# Shaping an antibody Fv against Alba

The target is Alba, a DNA/RNA-binding protein from Thermoprotei: MSMEESRITIGNKPILDYIVSIAILFNQGVKRIVIRGKGDNISKAVAVYNAIKERMGDAVKLSDVRIGSENRKGKLTSFIEIVIERIM

The starting binder is an antibody Fv: VH: QVQLVQSGAEVKKPGASVKVSCKASGYTFTSHSLHWVRQAPGQGLEWMGEIYPYRGRTNYNEKFKSRVTMTRDTSTSTVYMELSSLRSEDTAVYYCARLGPLFYFDLWGQGTTVTVSS VL: DIQMTQSPSSLSASVGDRVTITCRASQGYSHALAWYQQKPGKAPKLLIYSASTLQTGVPSRFSGSGSGTDFTFTISSLQPEDIATYYCQQWYNDVFTFGQGTKLEIK

Modelled complex:
Amino acid sequence: MSMEESRITIGNKPILDYIVSIAILFNQGVKRIVIRGKGDNISKAVAVYNAIKERMGDAVKLSDVRIGSENRKGKLTSFIEIVIERIM
Amino acid sequence: QVQLVQSGAEVKKPGASVKVSCKASGYTFTSHSLHWVRQAPGQGLEWMGEIYPYRGRTNYNEKFKSRVTMTRDTSTSTVYMELSSLRSEDTAVYYCARLGPLFYFDLWGQGTTVTVSS
Amino acid sequence: DIQMTQSPSSLSASVGDRVTITCRASQGYSHALAWYQQKPGKAPKLLIYSASTLQTGVPSRFSGSGSGTDFTFTISSLQPEDIATYYCQQWYNDVFTFGQGTKLEIK
């Protein structure tokens, strides 16, 4: 049973660990993955996308990029969401 | 129909170079990395490195990094592996292999025998 | 660098026997562990990926299990066409590493 969409939130793990997670999700039949980065992790989320695109090339499509800010308990934090889709 | 077809056997002298080709067909060439794996007579499999055909970036096993060059030609869907400064211990069958999803080689060429003899 | 220890290095078994091969990886991801079959004079063939998932078209007598550092490959009932050398393979830190292989012969 495959999911339509899954989310990966970027944290302190090495970039290669996120690449592994994305590859596992695609192997399990997930069609769409959201790479989410907040604050200091925004640039890292972009780096994870760049690394996936380098390795998978035309097997993956950038379908959306979402940017904004969240207010949680009075703290405003910027974010990015990078949406990628598996191309068969 | 999905296949990797390699160039023919080579006989070389020590100190020479060899360039082996691997032509991909039946799938989107730029969607999978291509790798080279060699096997000396009676020995196991040894990963040599990879090329990402999308932009041509390479990643080489440290053991071969100073002597190996991998290139691709997207117009012919072909990858090349060149190994320089050949020694007798480079005598082996050289396979090209496609990485499926990251981590696994799901398609292999037929192999190219390279013999290095004085 | 990771170390891959595959055992045994060779074995001989009868048709119908259960055969077990083990692979120990010092590091790596369970989802990057694969098993290959190589028949004499031929290129390797992927049998099992992600430690336990059979590649399409692979007979159900083949199976894999394990996680972390210790992995097992099993042939539940050995057939004559299973004469081959079997290799495990791991990926870690952008490096692919194969076990040294297990030669399987039919007695």

The starting Fv covers a hydrophobic helical face of Alba (L16, V20, A23, I24) and a charged helix end with its adjoining loop (K53 to A59). Binder residues are labelled heavy or light, with numbering sequential along each chain. Every structure and every effect on binding here comes from computation, not experiment. Each step is compared with the baseline, the best design so far.

## CDR-H3 and CDR-L1 at the hydrophobic face

Q: If heavy L102H were the only difference from the baseline, would binding remain the same?

A: No, it is predicted to fall sharply. Heavy L102 in CDR-H3 rests against target A23, and with histidine the complex cannot be placed reliably. A polar ring probably suits this nonpolar surface poorly.

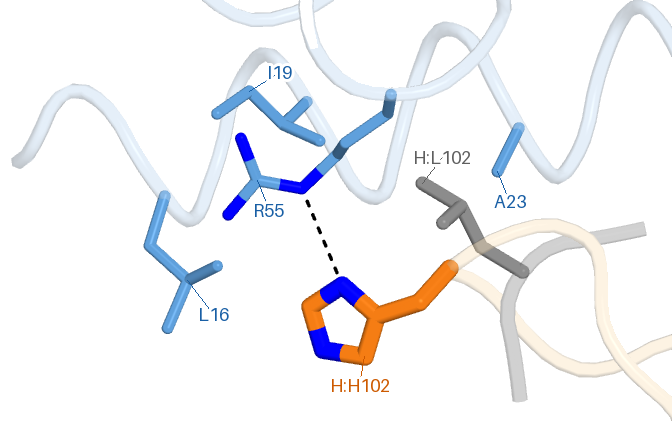
Heavy L102H with target L16, I19, A23 and R55, showing the old side chain in gray, the new in orange and target residues in blue. Throughout, dashed lines are the polar contacts of just the one model drawn; the discussion ignores those that don't recur across predictions.

Q: How would light Y29D change engagement with the target?

A: It strengthens predicted engagement and joins the baseline. The CDR-L1 tyrosine hydrogen-bonds to target D17 and leans on V20, whereas aspartate makes no lasting contact. The contacts do not explain the gain.

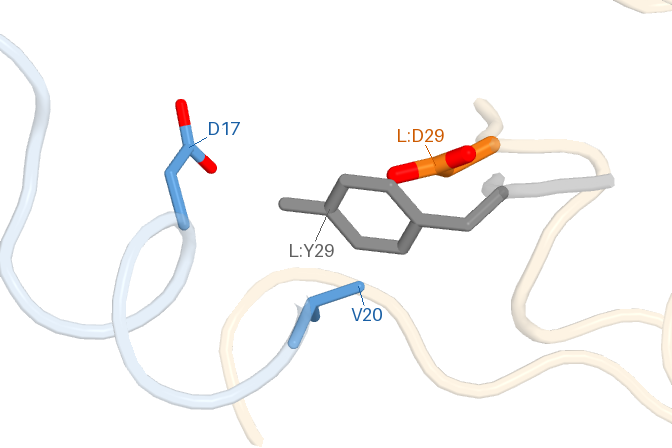
Light Y29D with target D17 and V20.

## Across the heavy-chain loops

Q: Does heavy Y54R make a better or a worse binder?

A: A far worse one, by prediction. The CDR-H2 tyrosine lies against target K53 and G57, while arginine leaves the binding geometry uncertain. Losing the ring and adding positive charge near that lysine may both hurt.

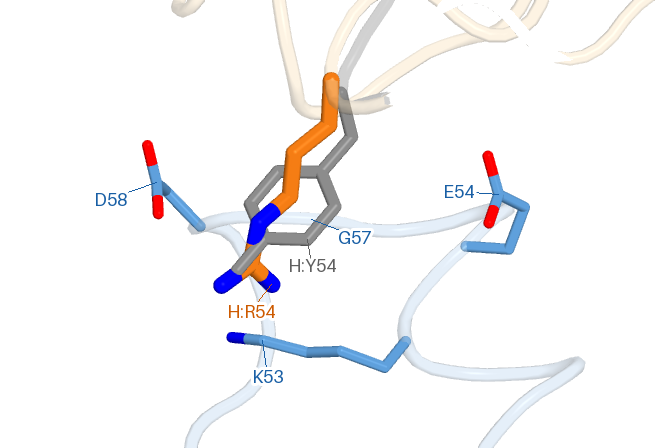
Heavy Y54R, laid onto the earlier design's pose, with target K53, E54, G57 and D58.

Q: With heavy H32Y as the only change, would binding stay the same?

A: No, modelled binding drops steeply. The CDR-H1 histidine only grazes target R55, yet tyrosine yields no dependable arrangement of the complex. The larger ring may lack room.

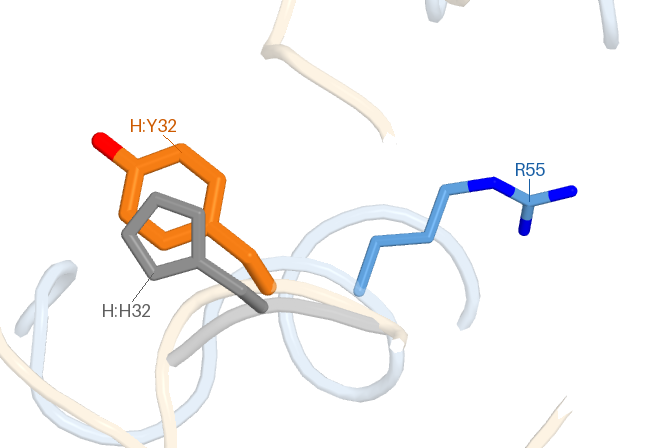
Heavy H32Y with target R55.

Q: How would heavy T30N and heavy L102Y together change engagement?

A: They greatly weaken predicted engagement. In the baseline, heavy T30 in CDR-H1 hydrogen-bonds to target D58, and heavy L102 nestles against target A23, I24 and N27. The variant cannot be positioned with confidence, and this step cannot separate the two substitutions.

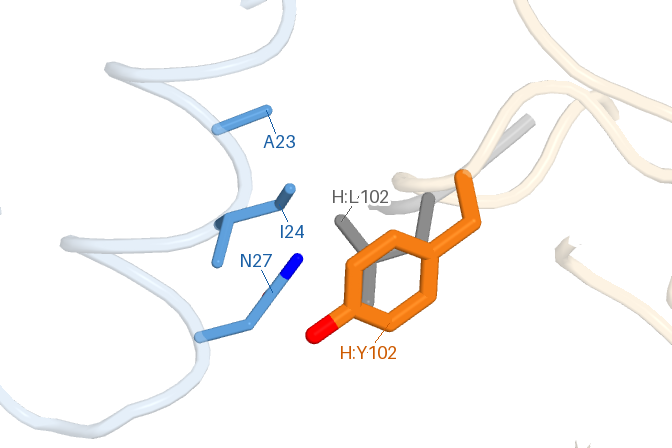
Heavy L102Y, one of the paired substitutions, with target A23, I24 and N27.

Q: Would you expect a better or a worse binder from heavy Y52L?

A: A better one is predicted, and the substitution is kept. In CDR-H2, leucine preserves the tyrosine's packing against target E54 and R55 but gives up its hydrogen bond to that arginine. Target R55 instead gains a hydrogen bond from heavy S33 and a salt bridge with heavy E50, suggesting that the smaller side chain opens access to these partners. Heavy S31 now touches target M56 but loses its bond to the target A59 backbone. Heavy T30 lets go of target D58, and heavy L102 of target A23.

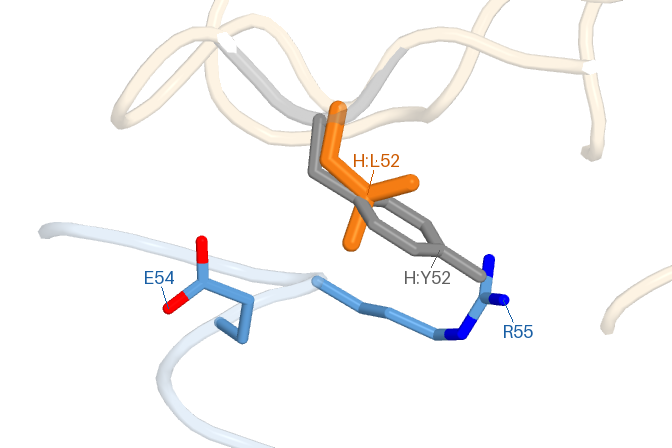
Heavy Y52L with target E54 and R55.

Q: If heavy F103A were the sole difference, would binding hold steady?

A: No, a large decrease is predicted. The CDR-H3 phenylalanine covers target I19, V20 and A23, while alanine scarcely reaches V20, probably leaving the hydrophobic patch underfilled. Heavy Y54 also parts from target K53, and heavy L102 from target I24.

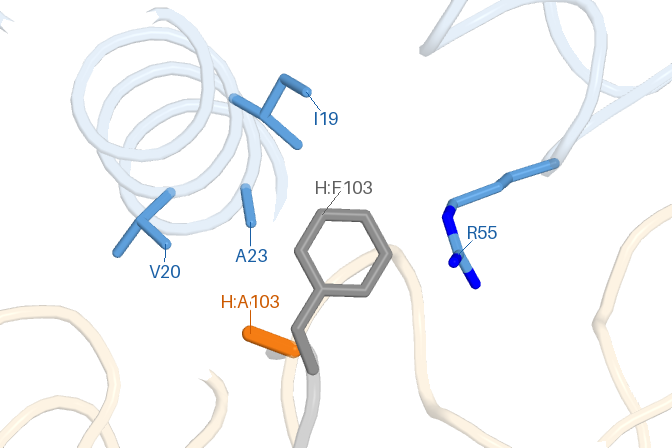
Heavy F103A with target I19, V20, A23 and R55.

Q: What would heavy L102F do to engagement?

A: It weakens modelled engagement greatly. Phenylalanine keeps leucine's contacts with target I24 and N27 and adds A23, while light W91 gains target V20 and light D94 forms a salt bridge with target R55. However, heavy S31 loses its hold on target M56, and heavy S33 its hydrogen bond to target R55. The bulkier ring may unseat CDR-H1, so extra local packing need not help.

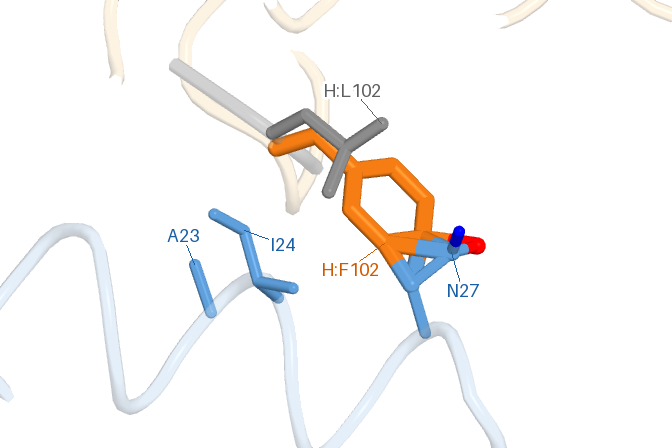
Heavy L102F with target A23, I24 and N27.

## CDR-L2 and CDR-L3

Q: Does light T53N turn this into a better or a worse binder?

A: Neither; predicted binding stays comparable, and the baseline is unchanged. Threonine and asparagine both lack persistent target contacts at this CDR-L2 position, which likely explains the indifference.

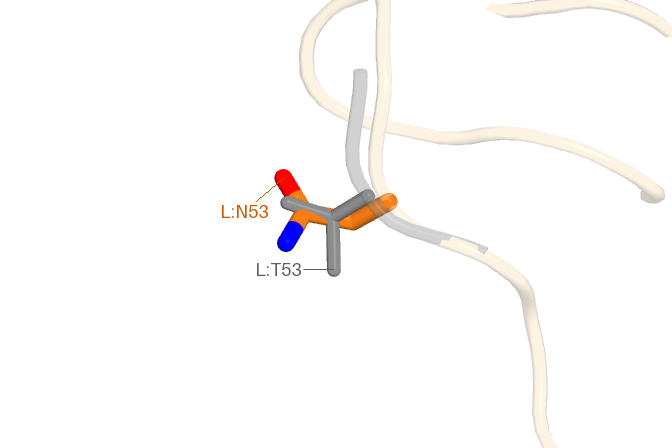
Light T53N, with no target residue close enough to be drawn.

Q: If light T53N came with light F96P, would binding remain the same?

A: No, it is expected to fall substantially. Neither position steadily touches Alba, before or after. Yet light W91 loses target L16 and R55, and heavy S33 loses its bond to target R55, although heavy F103 gains target L16. Since light T53N alone is neutral, light F96P is the likely cause, perhaps because proline reshapes CDR-L3 or removes its aromatic support.

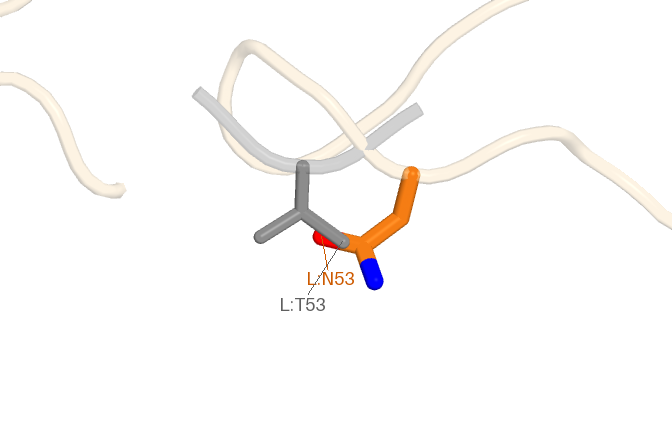
Light T53N from the paired substitutions, with no target residue close enough to be drawn.

## CDR-H2 and CDR-H3

Q: How would heavy R55K alter engagement?

A: Predicted engagement is about the same, and the baseline keeps arginine. That CDR-H2 arginine rests against target E54, which lysine merely brushes, while light H31 gains a hydrogen bond to target D17. Retaining the positive charge may be enough here.

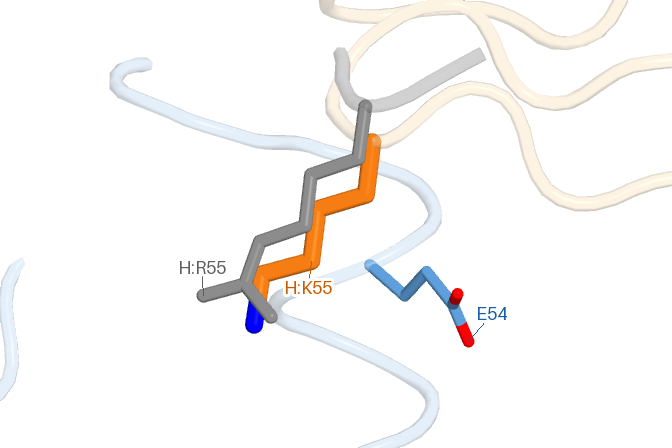
Heavy R55K with target E54.

Q: Is the binder better or worse with heavy L102Y alone?

A: Far worse, by prediction. Leucine fits against target I24 and N27, whereas tyrosine gives no trustworthy placement. Histidine, phenylalanine and tyrosine all fare badly here, suggesting that ring shape matters more than polarity.

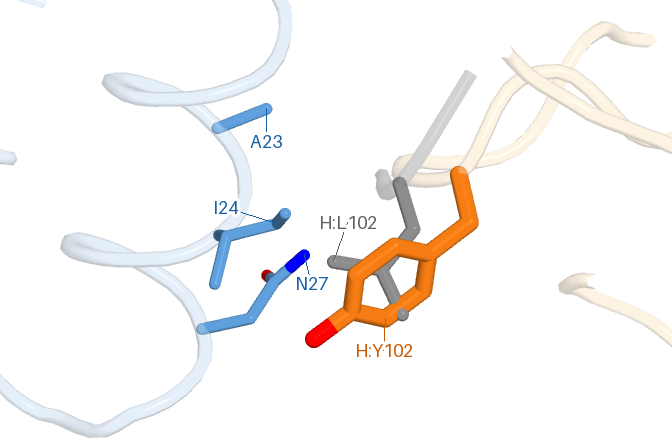
Heavy L102Y with target A23, I24 and N27.

Q: If heavy R57L and heavy F103L were the only differences, would binding stay the same?

A: No, computed binding falls sharply. Heavy R57 in CDR-H2 lies against target E54, and heavy F103 spans target I19, V20 and A23, but the variant has no reliable binding geometry. Removing a charge near glutamate, shrinking the hydrophobic cover, or both could be responsible.

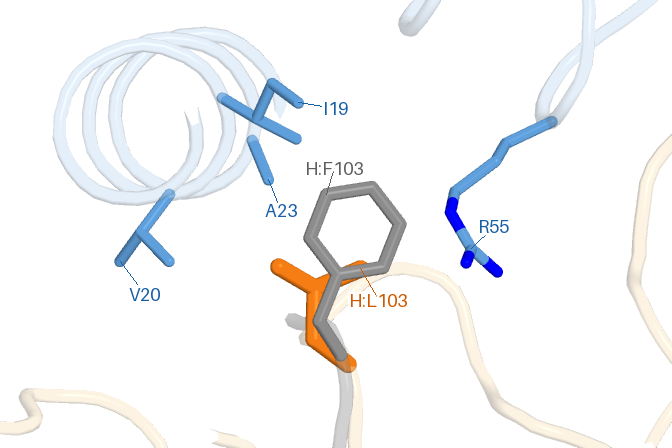
Heavy F103L, one of the paired substitutions, with target I19, V20, A23 and R55.

Q: How would heavy G100E with heavy P101N change engagement?

A: They strengthen predicted engagement, and both enter the baseline. In CDR-H3, the glycine has no stable target contact and the proline only skims target A23. Now heavy E100 forms a salt bridge with target R86, on a strand, while heavy N101 hydrogen-bonds to target N27 and R86 and packs against that asparagine.

The Fv also shifts. Heavy T30 gains hydrogen bonds to target D58, including a link between backbones, and heavy S31 trades target M56 for D58. Heavy S33 releases target R55. Matching the polar rim of the site plausibly helps, but neither substitution can be credited alone.

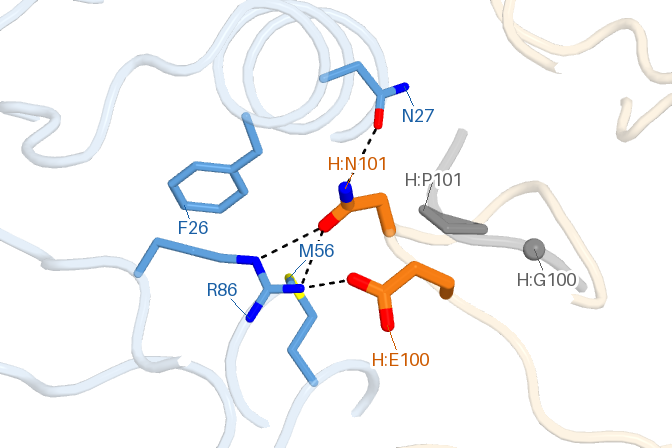
Heavy G100E and P101N with target F26, N27, M56 and R86.

Q: Would heavy Y104G give a better or a worse binder?

A: A much worse one is predicted. The CDR-H3 tyrosine hydrogen-bonds to target N27, while glycine makes no lasting contact and may loosen the loop. Heavy T30 and S31 also lose target D58. New contacts from heavy E50, L52 and Y54 to target R55, E54 and G57, respectively, apparently do not compensate.

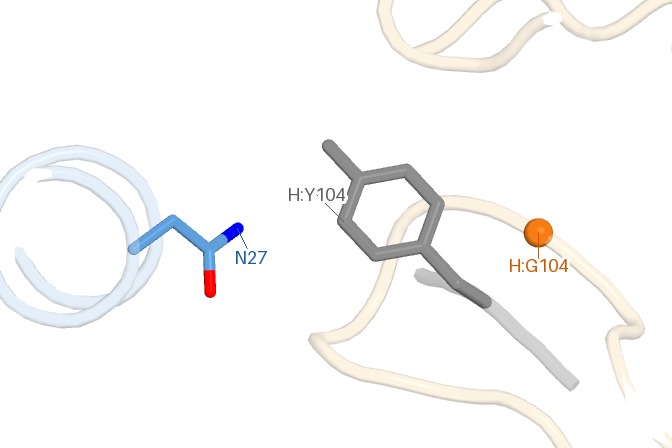
Heavy Y104G with target N27.

## The whole interface

The best design carries light Y29D and heavy Y52L, G100E and P101N. It is predicted to bind far better than the start, with a confidently modelled interface.

Its sequence is: VH: QVQLVQSGAEVKKPGASVKVSCKASGYTFTSHSLHWVRQAPGQGLEWMGEILPYRGRTNYNEKFKSRVTMTRDTSTSTVYMELSSLRSEDTAVYYCARLENLFYFDLWGQGTTVTVSS VL: DIQMTQSPSSLSASVGDRVTITCRASQGDSHALAWYQQKPGKAPKLLIYSASTLQTGVPSRFSGSGSGTDFTFTISSLQPEDIATYYCQQWYNDVFTFGQGTKLEIK

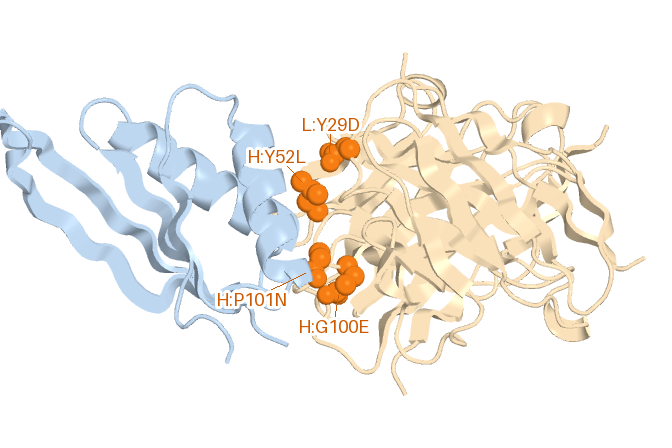
The final complex, with Alba in pale blue, the binder in pale orange and side chains that differ from the start as orange spheres.

On Alba's hydrophobic face, the predictions favor an aromatic ring at heavy 103, over target V20 and A23, beside a leucine at heavy 102, which now meets target I19, A23, R55 and M56. Light H31, W91 and N93 extend the cover to target I24, V20 and L16, respectively.

Around that core they favor complementary polar groups: an acid at heavy 100 for target R86, and hydrogen-bonding side chains at heavy 101 and 104 for target N27 and at heavy 30 for target D58. Positive charges at heavy 55 and 57 pair with target E54, and light D94 pairs with target R55. Leucine is preferred to tyrosine at heavy 52, tyrosine to arginine at heavy 54, and aspartate to tyrosine at light 29.

The predictions argue against rings at heavy 102, tyrosine at heavy 32, stripping the large side chains from heavy 103 or 104, and probably proline at light 96.